Mutating a nanobody against a Big-1 domain-containing protein

The target was a Big-1 domain-containing protein from Planctomycetota, shown as what may be a single domain: MKLVNRKSMFFYLMCIGILFMNSCAQTPPYGEAIKIIVTPHKLSICSGSEDTIFVKLLDKEGGPLFGMEVKAVSTSPTVATVTPGALTDATGKATFTVKGISPGATTIVLSVAGQKATMEVIFIEH

The starting binder was a 121-residue nanobody: QVQLQESGGGLVQAGGSLRLSCAASGRSFSDLSVGWFRQAPGKEREFVAAINSSGSITNYADSVKGRFTISRDNAKNTVYLQMNSLKPEDTAVYYCAARAGDGFNFGKVYWGQGTQVTVSS

Residues are numbered sequentially along each chain, not by an antibody scheme. All structures and outcomes here were predicted by computer, and none was tested experimentally.

The site centred on target loop residues L65 and F66 and the strand from G67 to E69. The nanobody's CDR1 and CDR3 hydrogen-bonded to this stretch, and its framework F37 lay against target F66. CDR2 covered the target strand from G85 to D89, while CDR3 also reached a loop around target Y30 and I34. Each variant was made from the working design, the best so far, and compared with it.

The first variant changed R to K at position 99 in CDR3. The arginine had packed against target F66 and hydrogen-bonded to its backbone. Computed binding went down, and no reliable pose emerged. Lysine keeps the charge, so arginine's flat, hydrogen-bonding guanidinium group probably mattered.

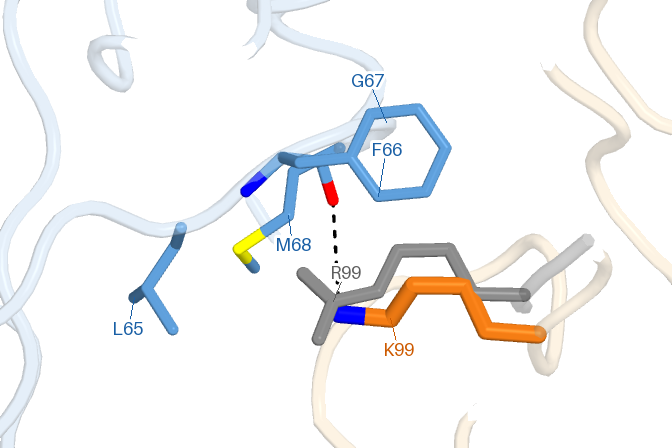
R to K at position 99 near target L65 to M68, with the old side chain gray, the new one orange and target residues blue. The close-ups each come from a single predicted structure, whose polar contacts are dashed; the discussion ignores those that don't recur across predictions.

Next came N to L at position 59 in CDR2 and F to Y at position 106 in CDR3. N59 had hydrogen-bonded to the backbone of target L87, and F106 had lain among target E32, I34, D59, L65 and M68. The pair was predicted to boost binding and entered the working design. L59 traded the hydrogen bond for packing on target D89, while Y106 kept the old contacts except target D59. These contacts did not explain the gain or show which mutation supplied it.

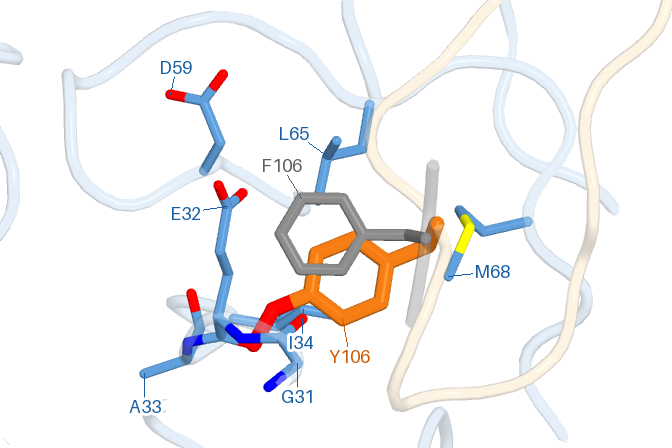
F to Y at position 106, with target E32, I34, D59, L65 and M68.

Two CDR2 mutations followed, A to S at position 50 and N to F at position 52. A50 had grazed target L87, while N52 had packed on it and hydrogen-bonded to target E69. This was a poorer predicted binder, with an uncertain pose. Phenylalanine cannot donate a hydrogen bond to a carboxylate, a plausible cause, though the serine may have contributed.

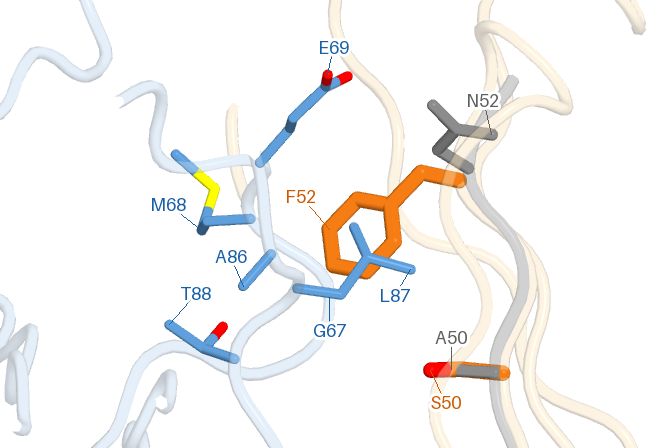
N to F at position 52 and A to S at position 50, laid onto the earlier pose near target E69 and L87.

Another variant combined G to L at position 35, I to T at position 57 and Y to R at position 106. G35 had only brushed target F66, I57 had covered target E69 and G85 to L87, and Y106 had occupied the patch around target I34 and M68. Computed binding went down, and the binder could not be placed reliably. Weakened nonpolar packing at 57 or 106, or crowding at 35, could have been responsible.

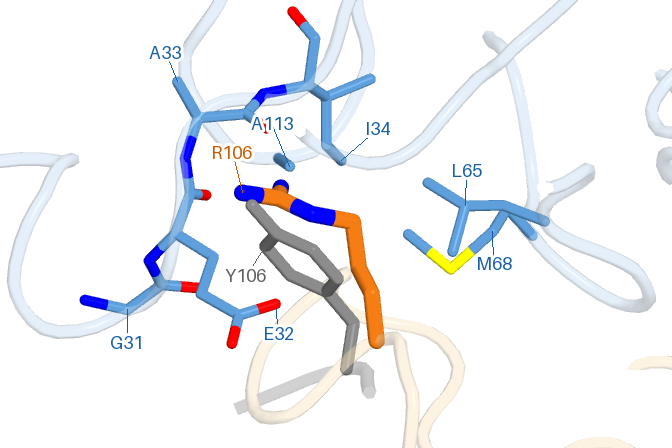
Y to R at position 106, laid onto the earlier pose near target I34, L65 and M68.

L to F at position 59 was then paired with R to N at position 99. L59 had rested on target D89, and R99 had bonded to the backbone of target F66 and packed on F66 and M68. Together they were predicted to diminish binding sharply, leaving no dependable pose. Asparagine probably lacked arginine's reach, although the ring at 59 may also have fitted badly.

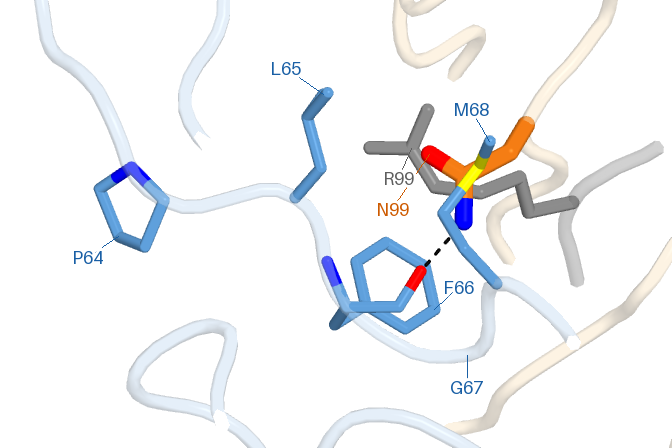
R to N at position 99, with target P64 to M68.

In CDR1, S to D at position 33 replaced a serine that hydrogen-bonded to the backbone of target G67. Computed binding went down steeply, with no settled pose. Aspartate cannot normally donate a hydrogen bond, and its charge may have been unwelcome near target E69.

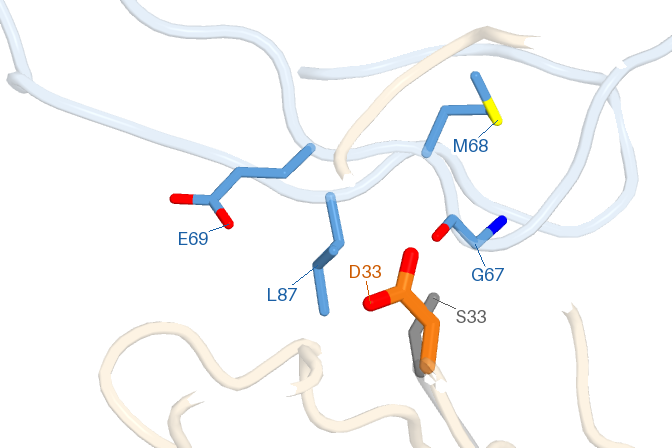
S to D at position 33, laid onto the earlier pose near target G67 and E69.

S to R at position 33 was tried with V to I at position 109 in CDR3. The serine had its bond to target G67, while V109 made only glancing contact with target F66. The result was a much poorer predicted binder whose placement was unclear. Arginine may have been too long for a spot so near the target backbone, but its effect was not isolated.

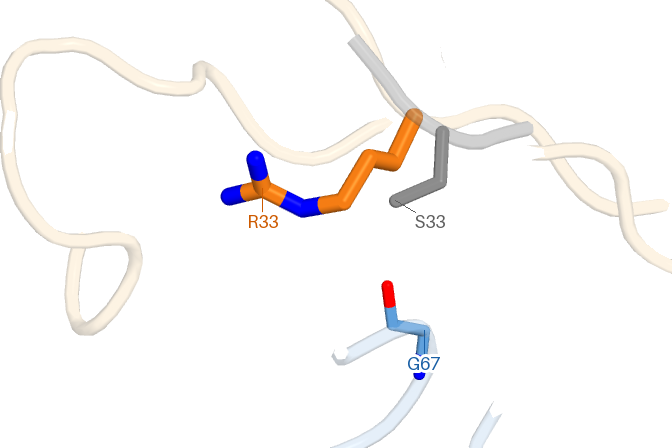
S to R at position 33, with target G67.

S to D at position 33 returned alongside I to K at position 51 in CDR2, replacing the partner of target G67 and a residue that skimmed target L87. Again there was no trustworthy pose, and computed binding went far down. Aspartate had done this alone, so little could be learned about the lysine.

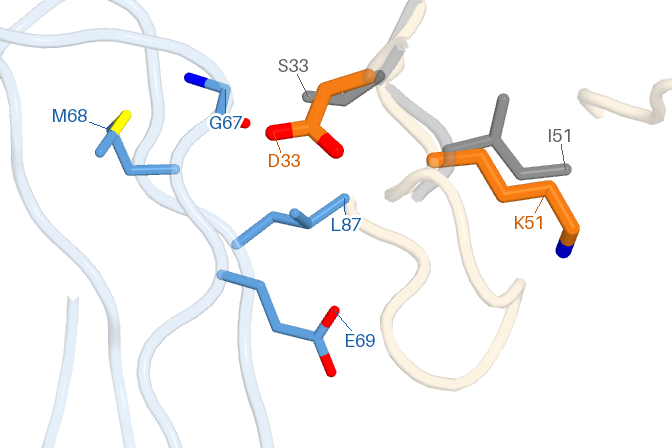
S to D at position 33 and I to K at position 51, laid onto the earlier pose near target G67, E69 and L87.

The next mutation was G to Q at position 101 in CDR3, where the glycine had no consistent target contact in the working design. Computed binding went up, and the glutamine was kept. Q101 hydrogen-bonded to the backbone of target G67 and E69 and packed on M68, although binder F37 lost contact with target A90. A long, neutral amide seemed well suited to the strand's exposed backbone.

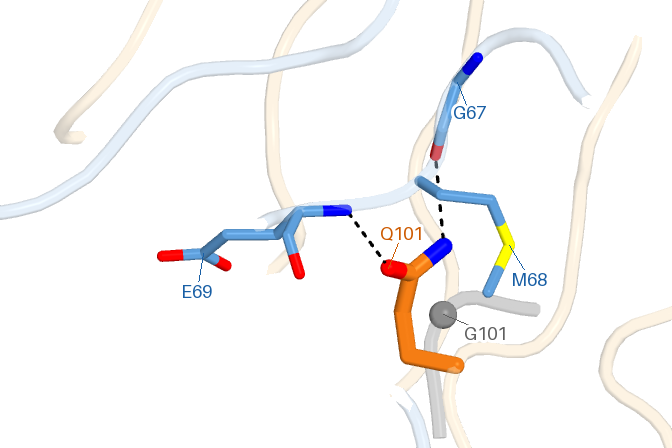
G to Q at position 101, with target G67, M68 and E69.

CDR2 then received N to S at position 52, S to W at position 53 and L to N at position 59. N52 had bonded to target E69 and packed on E69 and L87, S53 had grazed E69, and L59 had touched target D89. This combination was predicted to diminish binding greatly and gave no clear pose. The shorter serine may have missed the glutamate, or the tryptophan may have crowded it.

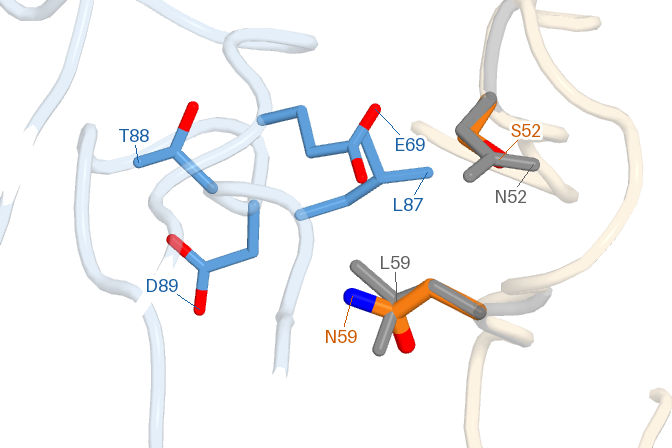
L to N at position 59 and N to S at position 52, laid onto the earlier pose near target E69, L87 and D89.

S to N at position 33 again altered the residue bonded to target G67. It made a better predicted binder, which became the working design. N33 kept that bond and added packing on target L87. Elsewhere, binder G103 gained a backbone bond to target G114, while Q101 and Y106 lost bonds to target G67 and A33, respectively. Taken with the aspartate and arginine variants, this suggested that position 33 favored a compact, uncharged hydrogen-bond donor.

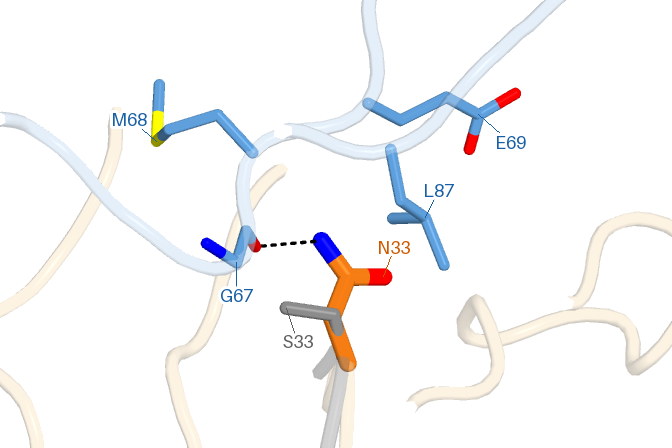
S to N at position 33, with target G67 to E69 and L87.

D to S at position 31 changed a CDR1 residue with no regular target contact. Computed binding stayed about level, and the mutation was not retained. The serine also lay clear of the target, which probably explained the result, though binder F37 and F104 each lost a contact.

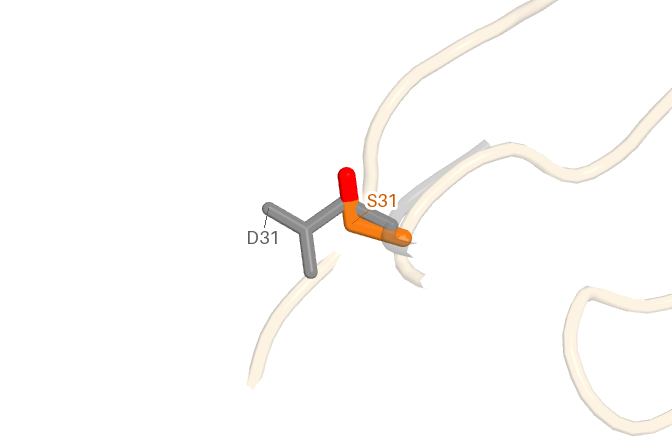
D to S at position 31, with no target residue close enough to draw.

In CDR3, G to P at position 103 replaced the glycine whose backbone bonded to target G114. The mutation was predicted to diminish binding. P103 only brushed target G31 and A113, and binder Q101 lost its packing on target M68. Proline has no backbone NH and restricts the chain, so it probably disturbed the loop's fit in this pose.

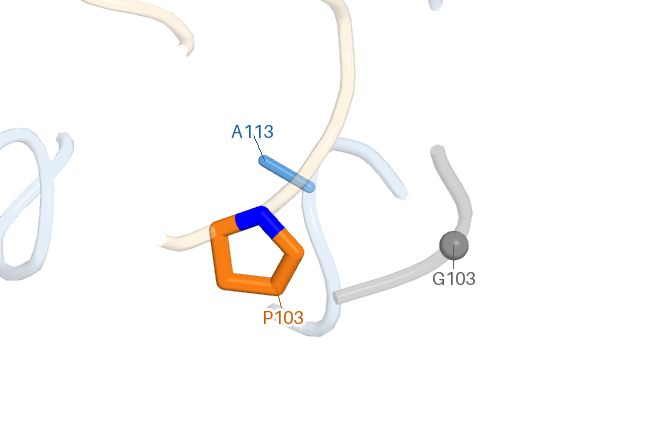
G to P at position 103 near target A113, with the old binder laid onto the new pose.

G to P at position 103 was also combined with V to M at position 34 in CDR1 and K to F at position 108 in CDR3. Unlike the glycine, bonded to target G114, neither V34 nor K108 had a lasting target contact. Computed binding went up, and all three were carried forward. The pose shifted, with P103 packing on target Y30, A33 and I34, and F108 on target F66 and G67. Binder D102 reached target Y30 and Y106 reached target P64, while M34 stayed off the interface. Since proline alone had lowered computed binding, the gain depended on one or both companions. The new aromatic contact may have favored a pose that gave the proline a nonpolar surface to lie on.

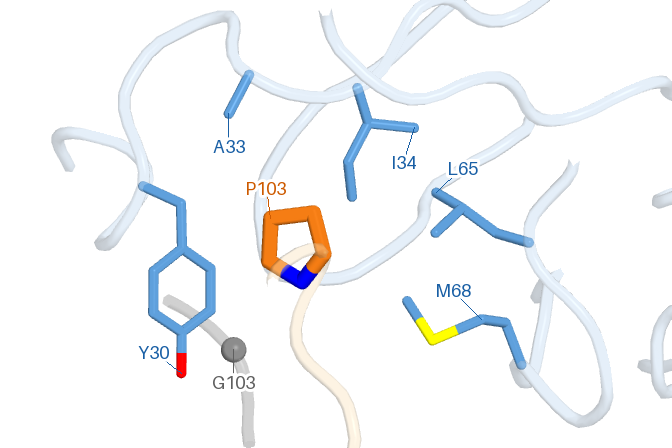
G to P at position 103 near target Y30, A33 and I34, with the old binder laid onto the new pose.

A further variant carried I to T at position 51, T to L at position 58 and F to H at position 104. The two CDR2 residues had skimmed target L87, and F104 in CDR3 had packed on target Y30. It was a far poorer predicted binder. T51 still grazed L87, but L58 and H104 made no stable contact, and binder D102 and P103 also left Y30. The phenylalanine may have anchored the loop there, though the CDR2 mutations could share the blame.

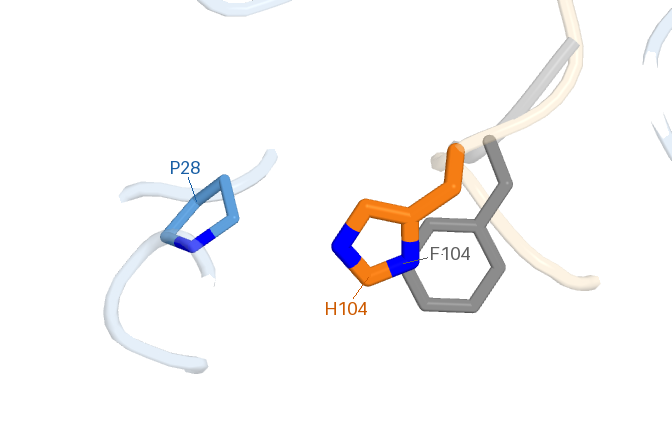
F to H at position 104 near target P28, with the old binder laid onto the new pose.

F to G at position 104 and F to I at position 108 replaced the rings lying on target Y30 and on target F66 and G67, respectively. Computed binding went down markedly. The pose moved, G104 scarcely reached Y30, and I108 had no steady partner. Binder Y106 picked up target I34 and L65, apparently too little to offset the lost aromatic packing.

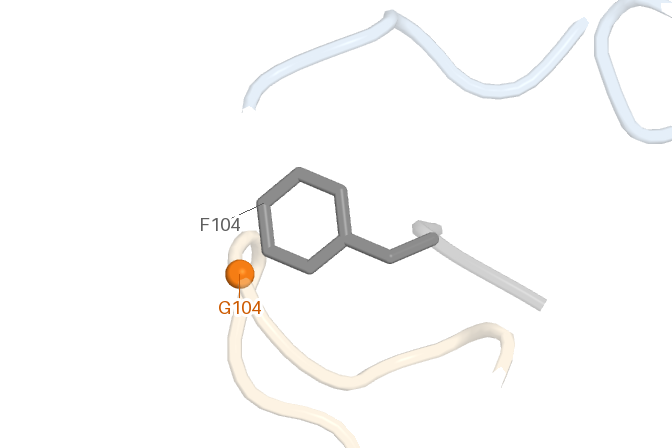
F to G at position 104, with the old binder laid onto the new pose and no target residue close enough to draw.

CDR3 was also given R to F at position 99, N to I at position 105 and Y to F at position 106. R99 had bonded to the backbone of target F66 and packed on G67 and M68, and N105 had grazed target L65. Y106 had packed on target P64 and F66 and bonded to the backbone of F66 and A90. The set was predicted to diminish binding severely. In a shifted pose, F99 kept the packing without the bond, I105 met target P28, and F106 moved to target I34, L65, M68, V112 and A113. Binder D102 and P103 left target Y30. The new nonpolar contacts probably could not replace the lost hydrogen bonds.

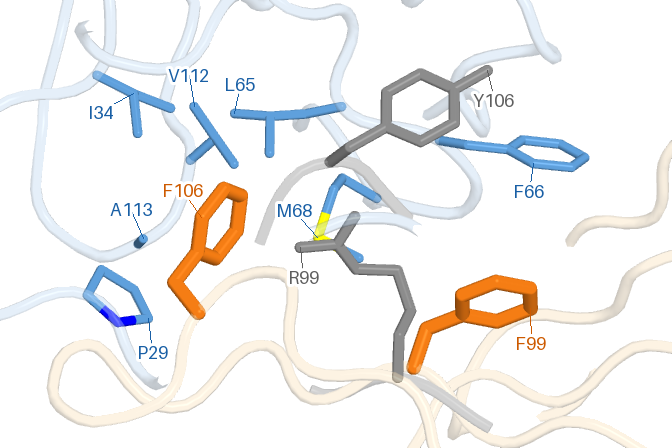
Y to F at position 106 and R to F at position 99 near target I34, L65, F66 and M68, with the old binder laid onto the new pose.

The best design overall therefore carried N33, M34, L59, Q101, P103, Y106 and F108. It was a far better predicted binder than the start, with a confidently modelled interface, and had this sequence: QVQLQESGGGLVQAGGSLRLSCAASGRSFSDLNMGWFRQAPGKEREFVAAINSSGSITLYADSVKGRFTISRDNAKNTVYLQMNSLKPEDTAVYYCAARAQDPFNYGFVYWGQGTQVTVSS

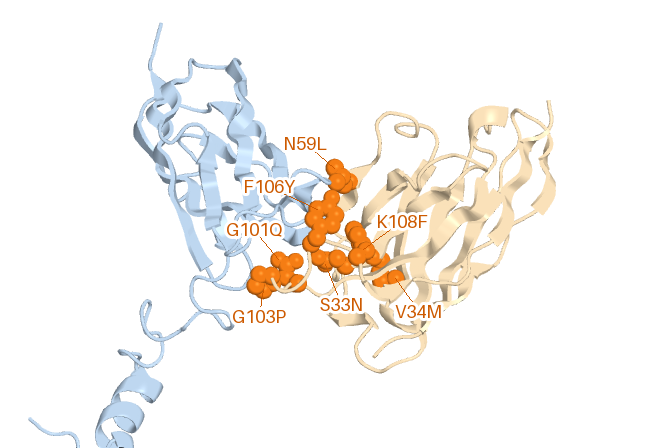
The final complex, with the target pale blue, the binder pale orange and side chains that differ from the start as orange spheres.

Against this target, the predictions favored hydrogen bonds along target F66 to E69. These came from a compact neutral donor at binder position 33, asparagine at 52, arginine at 99 and glutamine at 101. They also favored aromatic residues around target F66, namely binder F37, F47, Y106 and F108, and aliphatic I57 and L59 over the target strand around L87. Binder F104 and P103 covered target Y30, with the proline favored only in the company of M34 and F108. The predictions argued against charge at position 33 and against replacing R99, even with lysine. On evidence from combined mutations only, they also disfavored giving up N52 or the phenyl rings at 104 and 108.